# Fitting a nanobody to the helices and strands of RelE

The target, the mRNA-degrading endonuclease RelE of the RelBE toxin-antitoxin system from Actinomycetes, posed a problem of mixed chemistry. Its binding site spanned helices and strands, with nonpolar side chains lying among charged groups, hydroxyls and exposed backbone. A binder had to cover the greasy surface without burying polar groups that lacked a partner.

Target sequence: MSESRTSGPYRVVLSSAAVRSLHKVPPRIAEALVTFAFVALADNPQRRGKRLVAEFAGLWSARRGDYRIIYEIDDEVRVVGIVRVAHRSEAYRAP

Starting nanobody (VHH): QVQLQESGGGLVQPGGSLRLSCAASGRTLSDSQVSWFRQAPGKEREFVATAILILGLAFYADSVQGRFTVSRDNAKNTVYLQMNSLKPEDTAVYYCAIPGDGDRRWGSGYWGQGTQVTVSS

Residues are numbered sequentially along each chain, not by an antibody scheme. Target residues are marked as RelE's, and all others belong to the nanobody. Each variant was made from the template, the best design up to that point, and compared with it. All structures and changes in binding were predicted by computation, not measured.

## F59G

F59 in CDR2 lay against RelE's helical residues V34 and T35. Replacing it with glycine gave a predicted gain, and the variant became the template.

G59 only grazed RelE's T35, while L57 gained contact with RelE's A30. Farther away, R104 lost its salt bridge to RelE's E72 and its contact with RelE's V83. Removing the ring may have let CDR2 settle differently, but the contacts did not clearly explain the gain.

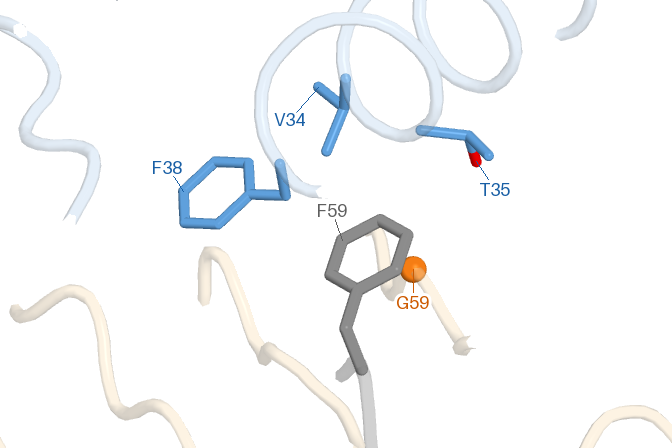
F59G beside RelE's V34, T35 and F38, with the old side chain in gray, the new one in orange and target residues in blue. Throughout, dashed lines are the polar contacts of just the one model drawn; only those that persist from model to model count as bonds in the text.

## G109Y

G109 in CDR3, which only brushed RelE's R11, became tyrosine. The edit was predicted to stabilize the complex and was carried forward.

Y109 rested on RelE's R11 and hydrogen-bonded to the backbone of RelE's V12, and R104 formed a salt bridge with RelE's D74. A tyrosine ring can lie along an arginine while its hydroxyl finds a polar partner. This probably outweighed the loss of backbone hydrogen bonds from G107 and S108 to RelE's R11.

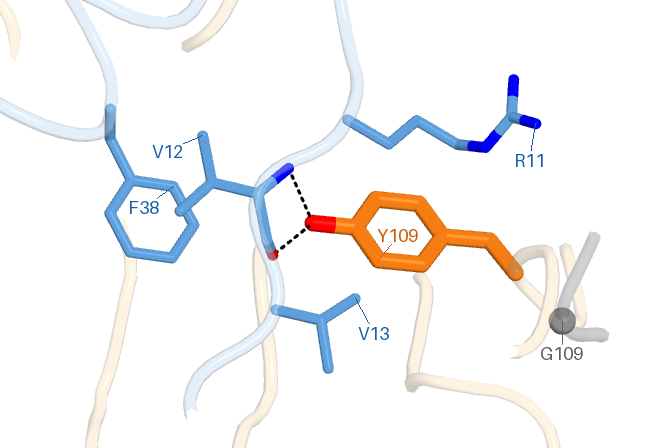
G109Y with RelE's R11, V12, V13 and F38.

## S32Y

S32 in CDR1 had no lasting contact with the target and was changed to tyrosine. The variant was expected to be a weaker binder and was set aside.

Y32 found no steady partner either, so the contacts left the loss unexplained.

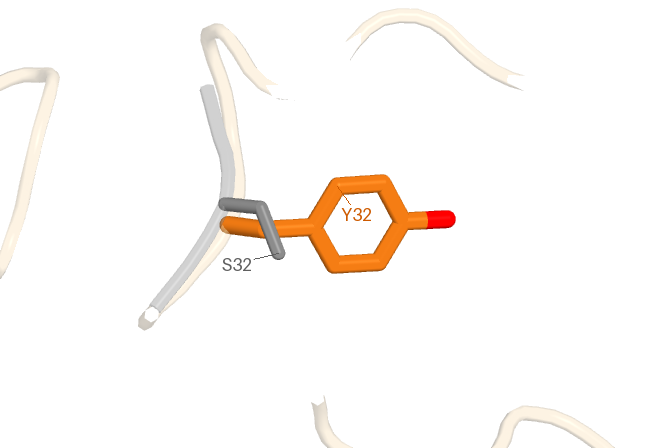
S32Y, with no RelE residue close enough to be drawn.

## S32Y, L57F, G59R and G107Q

Four edits came together. In the template, S32 had no steady partner, L57 met RelE's A30 and E31, G59 skimmed RelE's V34 and T35, and G107 in CDR3 skimmed RelE's V13 and V79. The result was a predicted gain, and all four entered the template.

The nanobody shifted on the target. F57 covered RelE's V34 and F38, R59 also reached that phenylalanine, and Y32 now met RelE's S16. Q107 hydrogen-bonded to RelE's D74 and E76 and touched its V77. I52, I54 and W106 gained contacts, while Q33 and framework residue F47 left RelE's F38. The new pose may explain why Y32 found a partner this time, but no single edit could be credited with the gain.

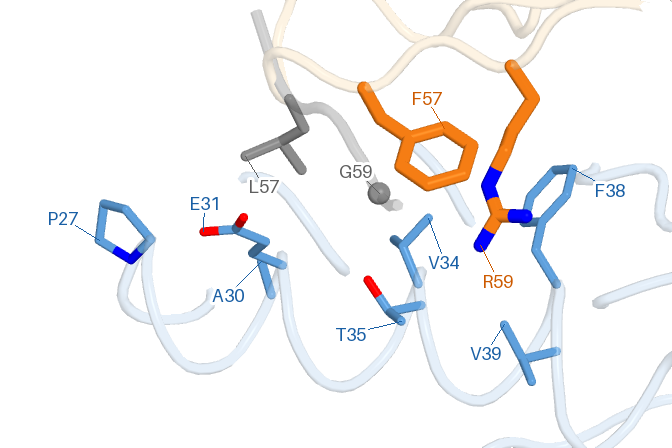
L57F and G59R near RelE's A30, E31, V34, T35, F38 and V39.

## S30N and I52V

S30 in CDR1, at the edge of RelE's V19, became asparagine. I52 in CDR2, seated on RelE's L14 and V19, became valine. Predicted binding was essentially unchanged, and the template stayed.

N30 remained peripheral. V52 held on to RelE's V19 but not its L14, and W106 lost RelE's I82. The interface apparently tolerated a slightly smaller branched side chain at 52.

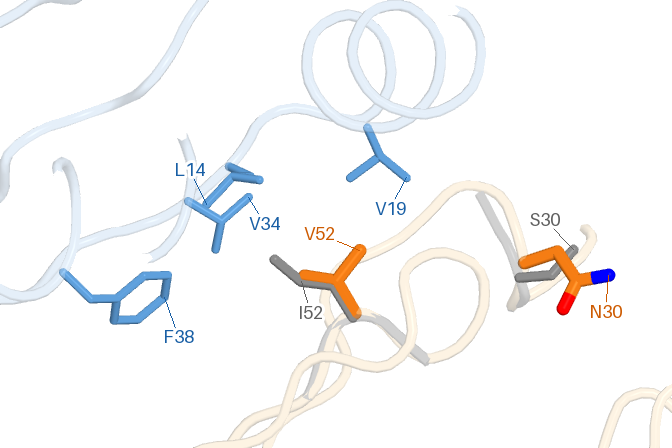
I52V and S30N with RelE's L14, V19, V34 and F38.

## F57L

F57, lying across RelE's V34 and F38, was returned to leucine. A large predicted loss followed, and the edit was dropped.

The complex could not be modelled with confidence. Leucine had served in earlier templates, so the shifted arrangement may have come to depend on the broader aromatic surface.

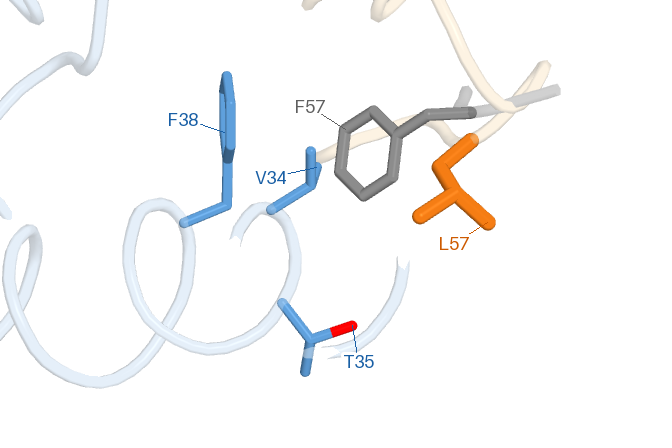
F57L with RelE's V34, T35 and F38.

## Y32E, P99L, R105K and Q107L

These edits replaced Y32, which touched RelE's S16, and three CDR3 residues. P99 sat on RelE's V13, R105 formed a salt bridge with RelE's E72, and Q107 hydrogen-bonded to RelE's D74 and E76. The combination was predicted to destabilize the complex and was not kept.

E32 hydrogen-bonded to RelE's S16, and L99 stayed on RelE's V13. K105 had no steady partner despite keeping the positive charge, and L107 retained only a nonpolar contact with RelE's V77. Losing polar links to the acidic residues may have contributed, although the edits were not separated.

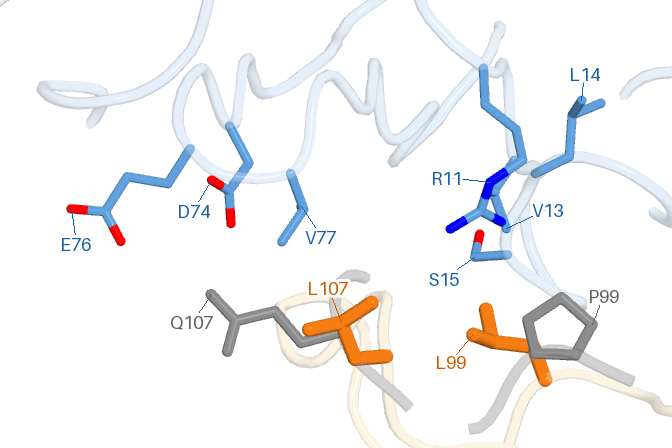
Q107L and P99L near RelE's V13, D74, E76 and V77.

## D31Y and W106Q

D31 in CDR1, loosely adjoining RelE's S16, V19 and R20, became tyrosine, and W106 in CDR3 became glutamine. The tryptophan had spread over RelE's V13, S15, E72, D74, V79, G81 and I82, with a hydrogen bond to the glutamate. The variant was expected to be a much weaker binder and was discarded.

No reliable pose emerged. Glutamine can donate a hydrogen bond but cannot cover strands as a flat indole does. That made W106Q the likelier cause, though D31Y could not be excluded.

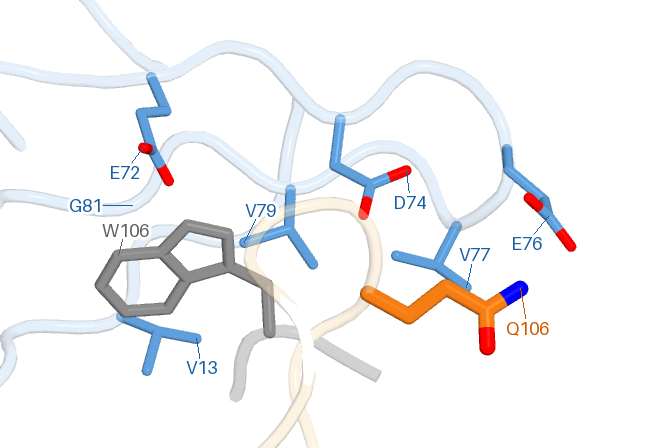
W106Q, laid onto the template's pose, near RelE's V13, E72, D74, V79 and G81.

## F57L and Q107G

Both positions reverted to their starting residues. F57 had covered RelE's V34 and F38, and Q107 had bonded to RelE's D74 and E76. The predicted loss was large, so the template was retained.

L57 reached only RelE's V34, and G107 lacked the glutamine's hydrogen bonds. I52 gained contact with RelE's F38, but the R105 salt bridge disappeared. Since F57L alone had been very costly, it could have accounted for the result without Q107G.

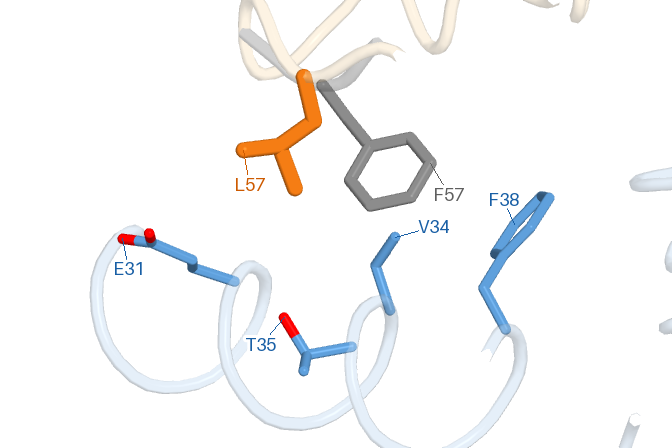
F57L with RelE's E31, V34, T35 and F38.

## F57V

Valine replaced the F57 ring that rested on RelE's V34 and F38. This was predicted to destabilize the complex greatly and was not adopted.

V57 kept RelE's V34 but lost its F38, which I52 now touched. As with leucine, nonpolar character seemed insufficient without the reach to span both residues, one helical turn apart.

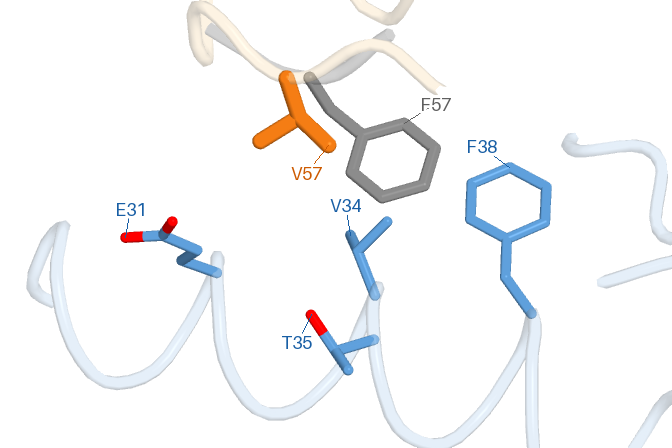
F57V with RelE's E31, V34, T35 and F38.

## W106Y

W106, which covered the strand surface and hydrogen-bonded to RelE's E72, was changed to tyrosine. The edit brought a large predicted loss and was dropped.

The variant could not be placed reliably on the target. Tyrosine is also aromatic and can donate a hydrogen bond, so the site probably favored the indole's larger area and the position of its NH.

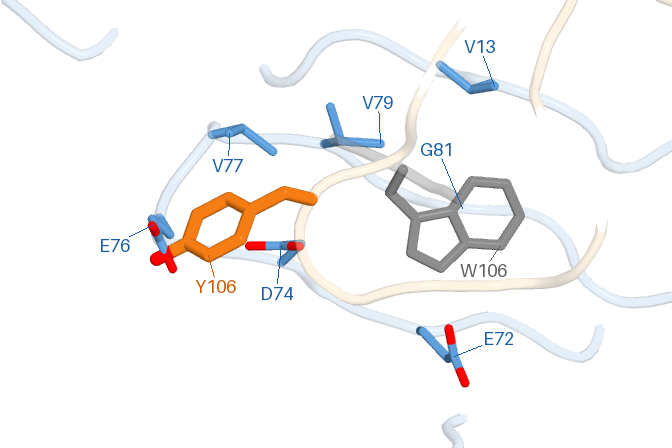
W106Y, laid onto the template's pose, near RelE's V13, E72, D74, V79 and G81.

## D31A and P99L

D31, on the fringe of RelE's S16, V19 and R20, became alanine, and P99, on RelE's V13, became leucine. Weaker binding was predicted, and neither edit was kept.

A31 grazed only RelE's V19, while L99 preserved the proline's contact. These small changes explained little. Both variants carrying P99L fared worse, consistent with proline bracing CDR3, but that edit was never tested alone.

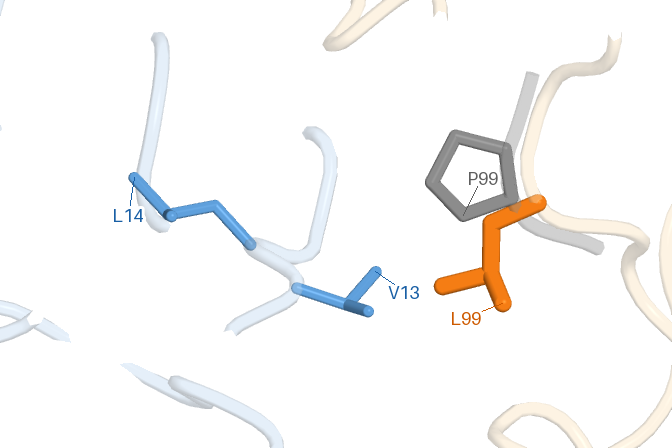
P99L with RelE's V13 and L14.

## F57G and Y109L

Glycine replaced F57, which lay on RelE's V34 and F38, and leucine replaced Y109, which lay against and hydrogen-bonded to RelE's R11. The pair was expected to make a far weaker binder, and the template stood.

There was no dependable pose to inspect. Glycine offered no side chain to the helix, and leucine had no hydroxyl for the arginine. Earlier results at 57 suggested that F57G could suffice, leaving the cost of Y109L unknown.

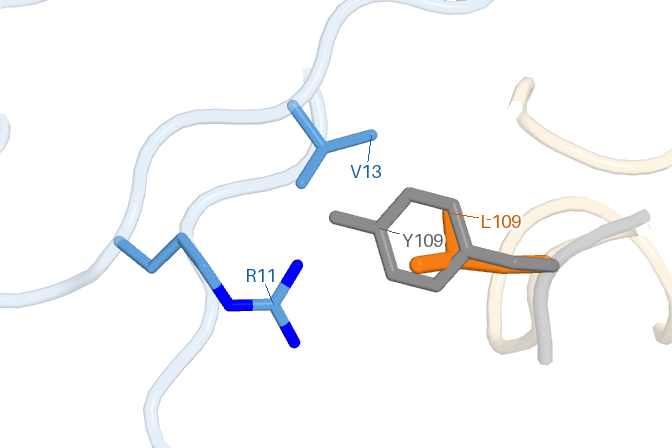
Y109L, laid onto the template's pose, with RelE's R11 and V13.

## Q33V and R105Y

Q33 in CDR1, hydrogen-bonded to the backbone of RelE's V12 and L14, became valine. R105, paired with RelE's E72, became tyrosine. Together they gave a large predicted loss and were rejected.

The binding geometry was left uncertain. A valine side chain cannot hydrogen-bond to a strand's backbone, and tyrosine cannot replace arginine's charge. Either change, or both, could have been responsible.

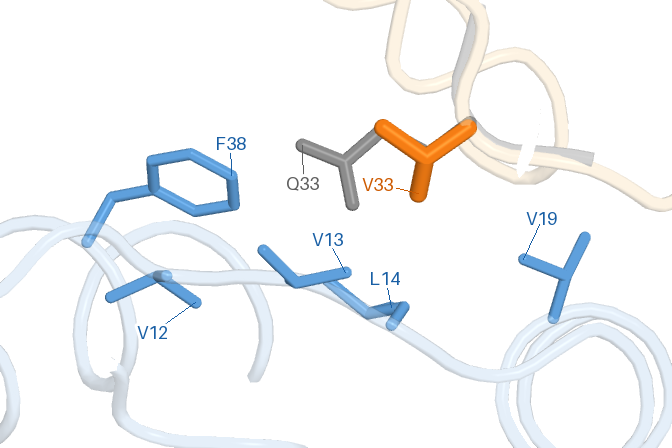
Q33V, laid onto the template's pose, near RelE's V12, V13 and L14.

## R59W and Q107G

R59, against RelE's F38, became tryptophan. Q107, which bonded to RelE's D74 and E76 and touched its V77, became glycine. The edits were predicted to stabilize the complex, and this variant became the template.

W59 covered RelE's F38 and V39. I52 moved from RelE's V19 to its V34, I54 gained RelE's V19 and L22, and L55 left RelE's H23. G107 made only glancing contacts. Broader nonpolar packing by CDR2 plausibly outweighed the lost hydrogen bonds, although neither edit was isolated.

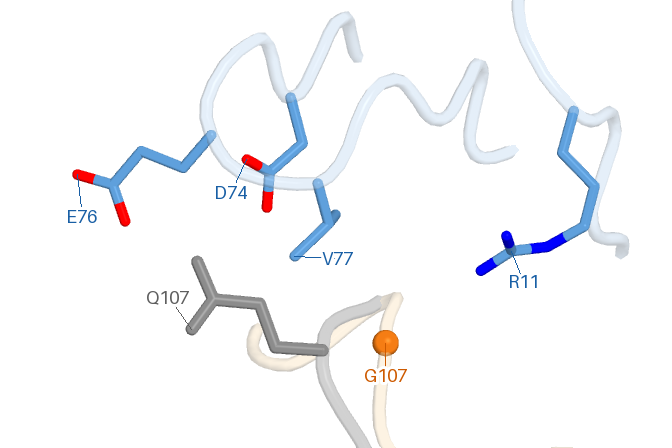
Q107G with RelE's R11, D74, E76 and V77.

## D31G, Y32L, I54H and Y109R

These edits spanned all three CDRs. D31 had brushed RelE's S16 and V19, Y32 had rested on that serine, I54 had covered RelE's V19, L22 and H23, and Y109 had bonded to RelE's R11. A much weaker binder was expected, and the template was kept.

G31 and L32 made only faint contact. H54 hydrogen-bonded to RelE's H23 but gave up the two aliphatic partners, and I52 and L55 also lost packing. R109 put a positive charge beside RelE's R11. Both repulsion and reduced nonpolar coverage may have contributed.

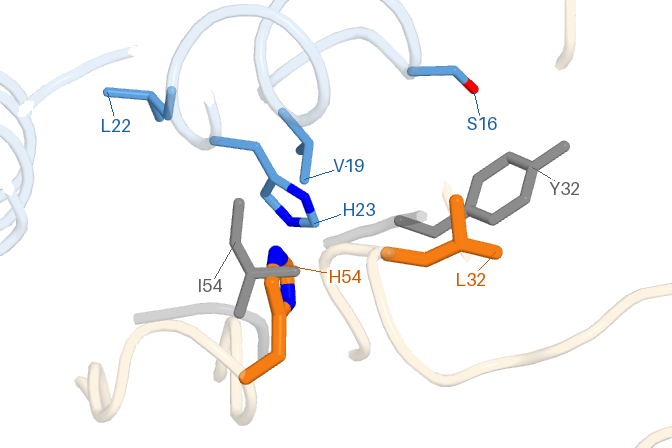
I54H and Y32L with RelE's S16, V19, L22 and H23.

## Y32D

Y32, resting on RelE's S16, was changed to aspartate. The predicted loss was large, and the edit was not carried forward.

D32 scarcely reached the serine. CDR2 contacts also rearranged: I54 lost RelE's V19 and L22, and I52 traded RelE's V34 for its V19. In this pose the tyrosine may have helped seat the neighboring loop, whereas a short carboxylate covered little and would be costly to shield from water.

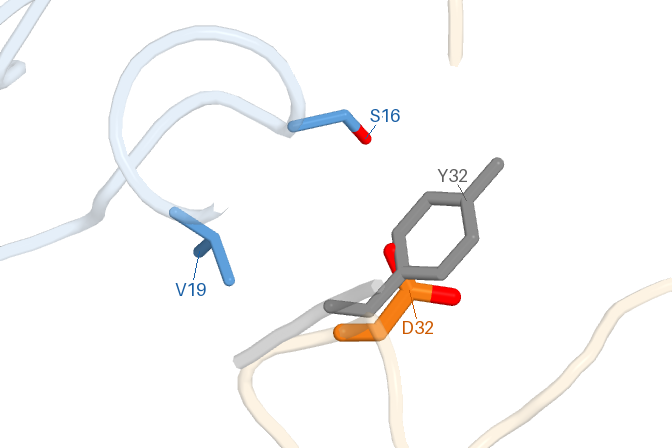
Y32D with RelE's S16 and V19.

## Y32F, I54L, L55Y and G107I

Before these edits, Y32 met RelE's S16, I54 covered RelE's V19, L22 and H23, L55 lay on RelE's L22, A30 and V34, and G107 skimmed RelE's R11 and V77. The set was predicted to destabilize the complex strongly and was discarded.

F32 kept the serine contact, and I107 reached RelE's V77 and V79. However, L54 retained only RelE's H23, and Y55 lost RelE's V34. A poorer fit of CDR2 against the helices was a plausible cause, but no edit could be singled out.

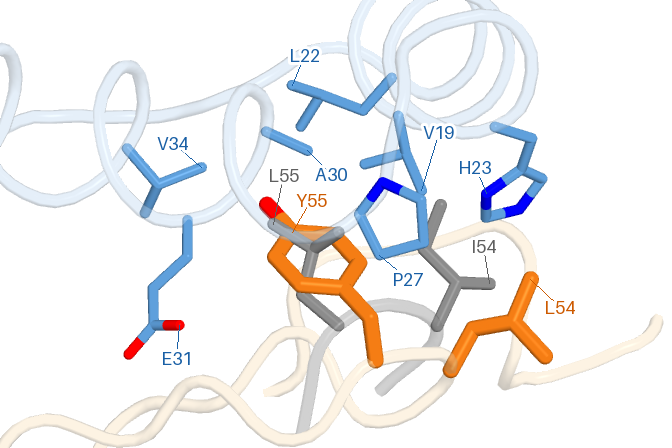
L55Y and I54L near RelE's V19, L22, H23, A30 and V34.

## The final design: S32Y, L57F, F59W and G109Y

The best design was the template made by R59W and Q107G, with position 107 back at its starting glycine. It had a confidently modelled interface and was expected to be a far stronger binder than the starting nanobody.

Final sequence: QVQLQESGGGLVQPGGSLRLSCAASGRTLSDYQVSWFRQAPGKEREFVATAILILGFAWYADSVQGRFTVSRDNAKNTVYLQMNSLKPEDTAVYYCAIPGDGDRRWGSYYWGQGTQVTVSS

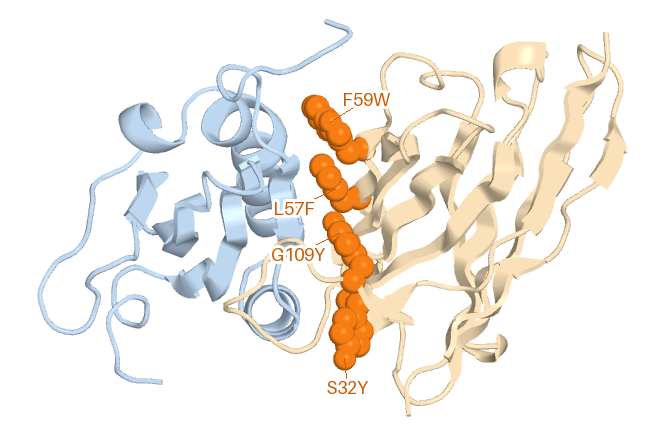
The final complex, with RelE in pale blue, the nanobody in pale orange and side chains that differ from the start as orange spheres.

## What RelE wanted from a binder

On the helices, the predictions favored a nonpolar CDR2. F57 spanning RelE's V34 and F38 had the clearest support, and W59 extended the coverage to RelE's V39. Aliphatic residues at 52, 54 and 55 completed the patch, though they were edited only in combinations.

On the strands, the predictions favored tryptophan at 106, with its hydrogen bond to RelE's E72, and tyrosine at 109 beside RelE's R11. The backbone hydrogen bonds made by Q33 and the proline at 99 appeared worth keeping, on less direct evidence. Position 107 could do without a side chain.

The changes to avoid were smaller residues at 57 or 106, aspartate at 32 and, probably, a positive charge at 109. Some preferences depended on context: Y32 was a predicted liability before the pose shifted but worth keeping afterward, and position 59 benefited from losing one aromatic side chain before it accommodated another.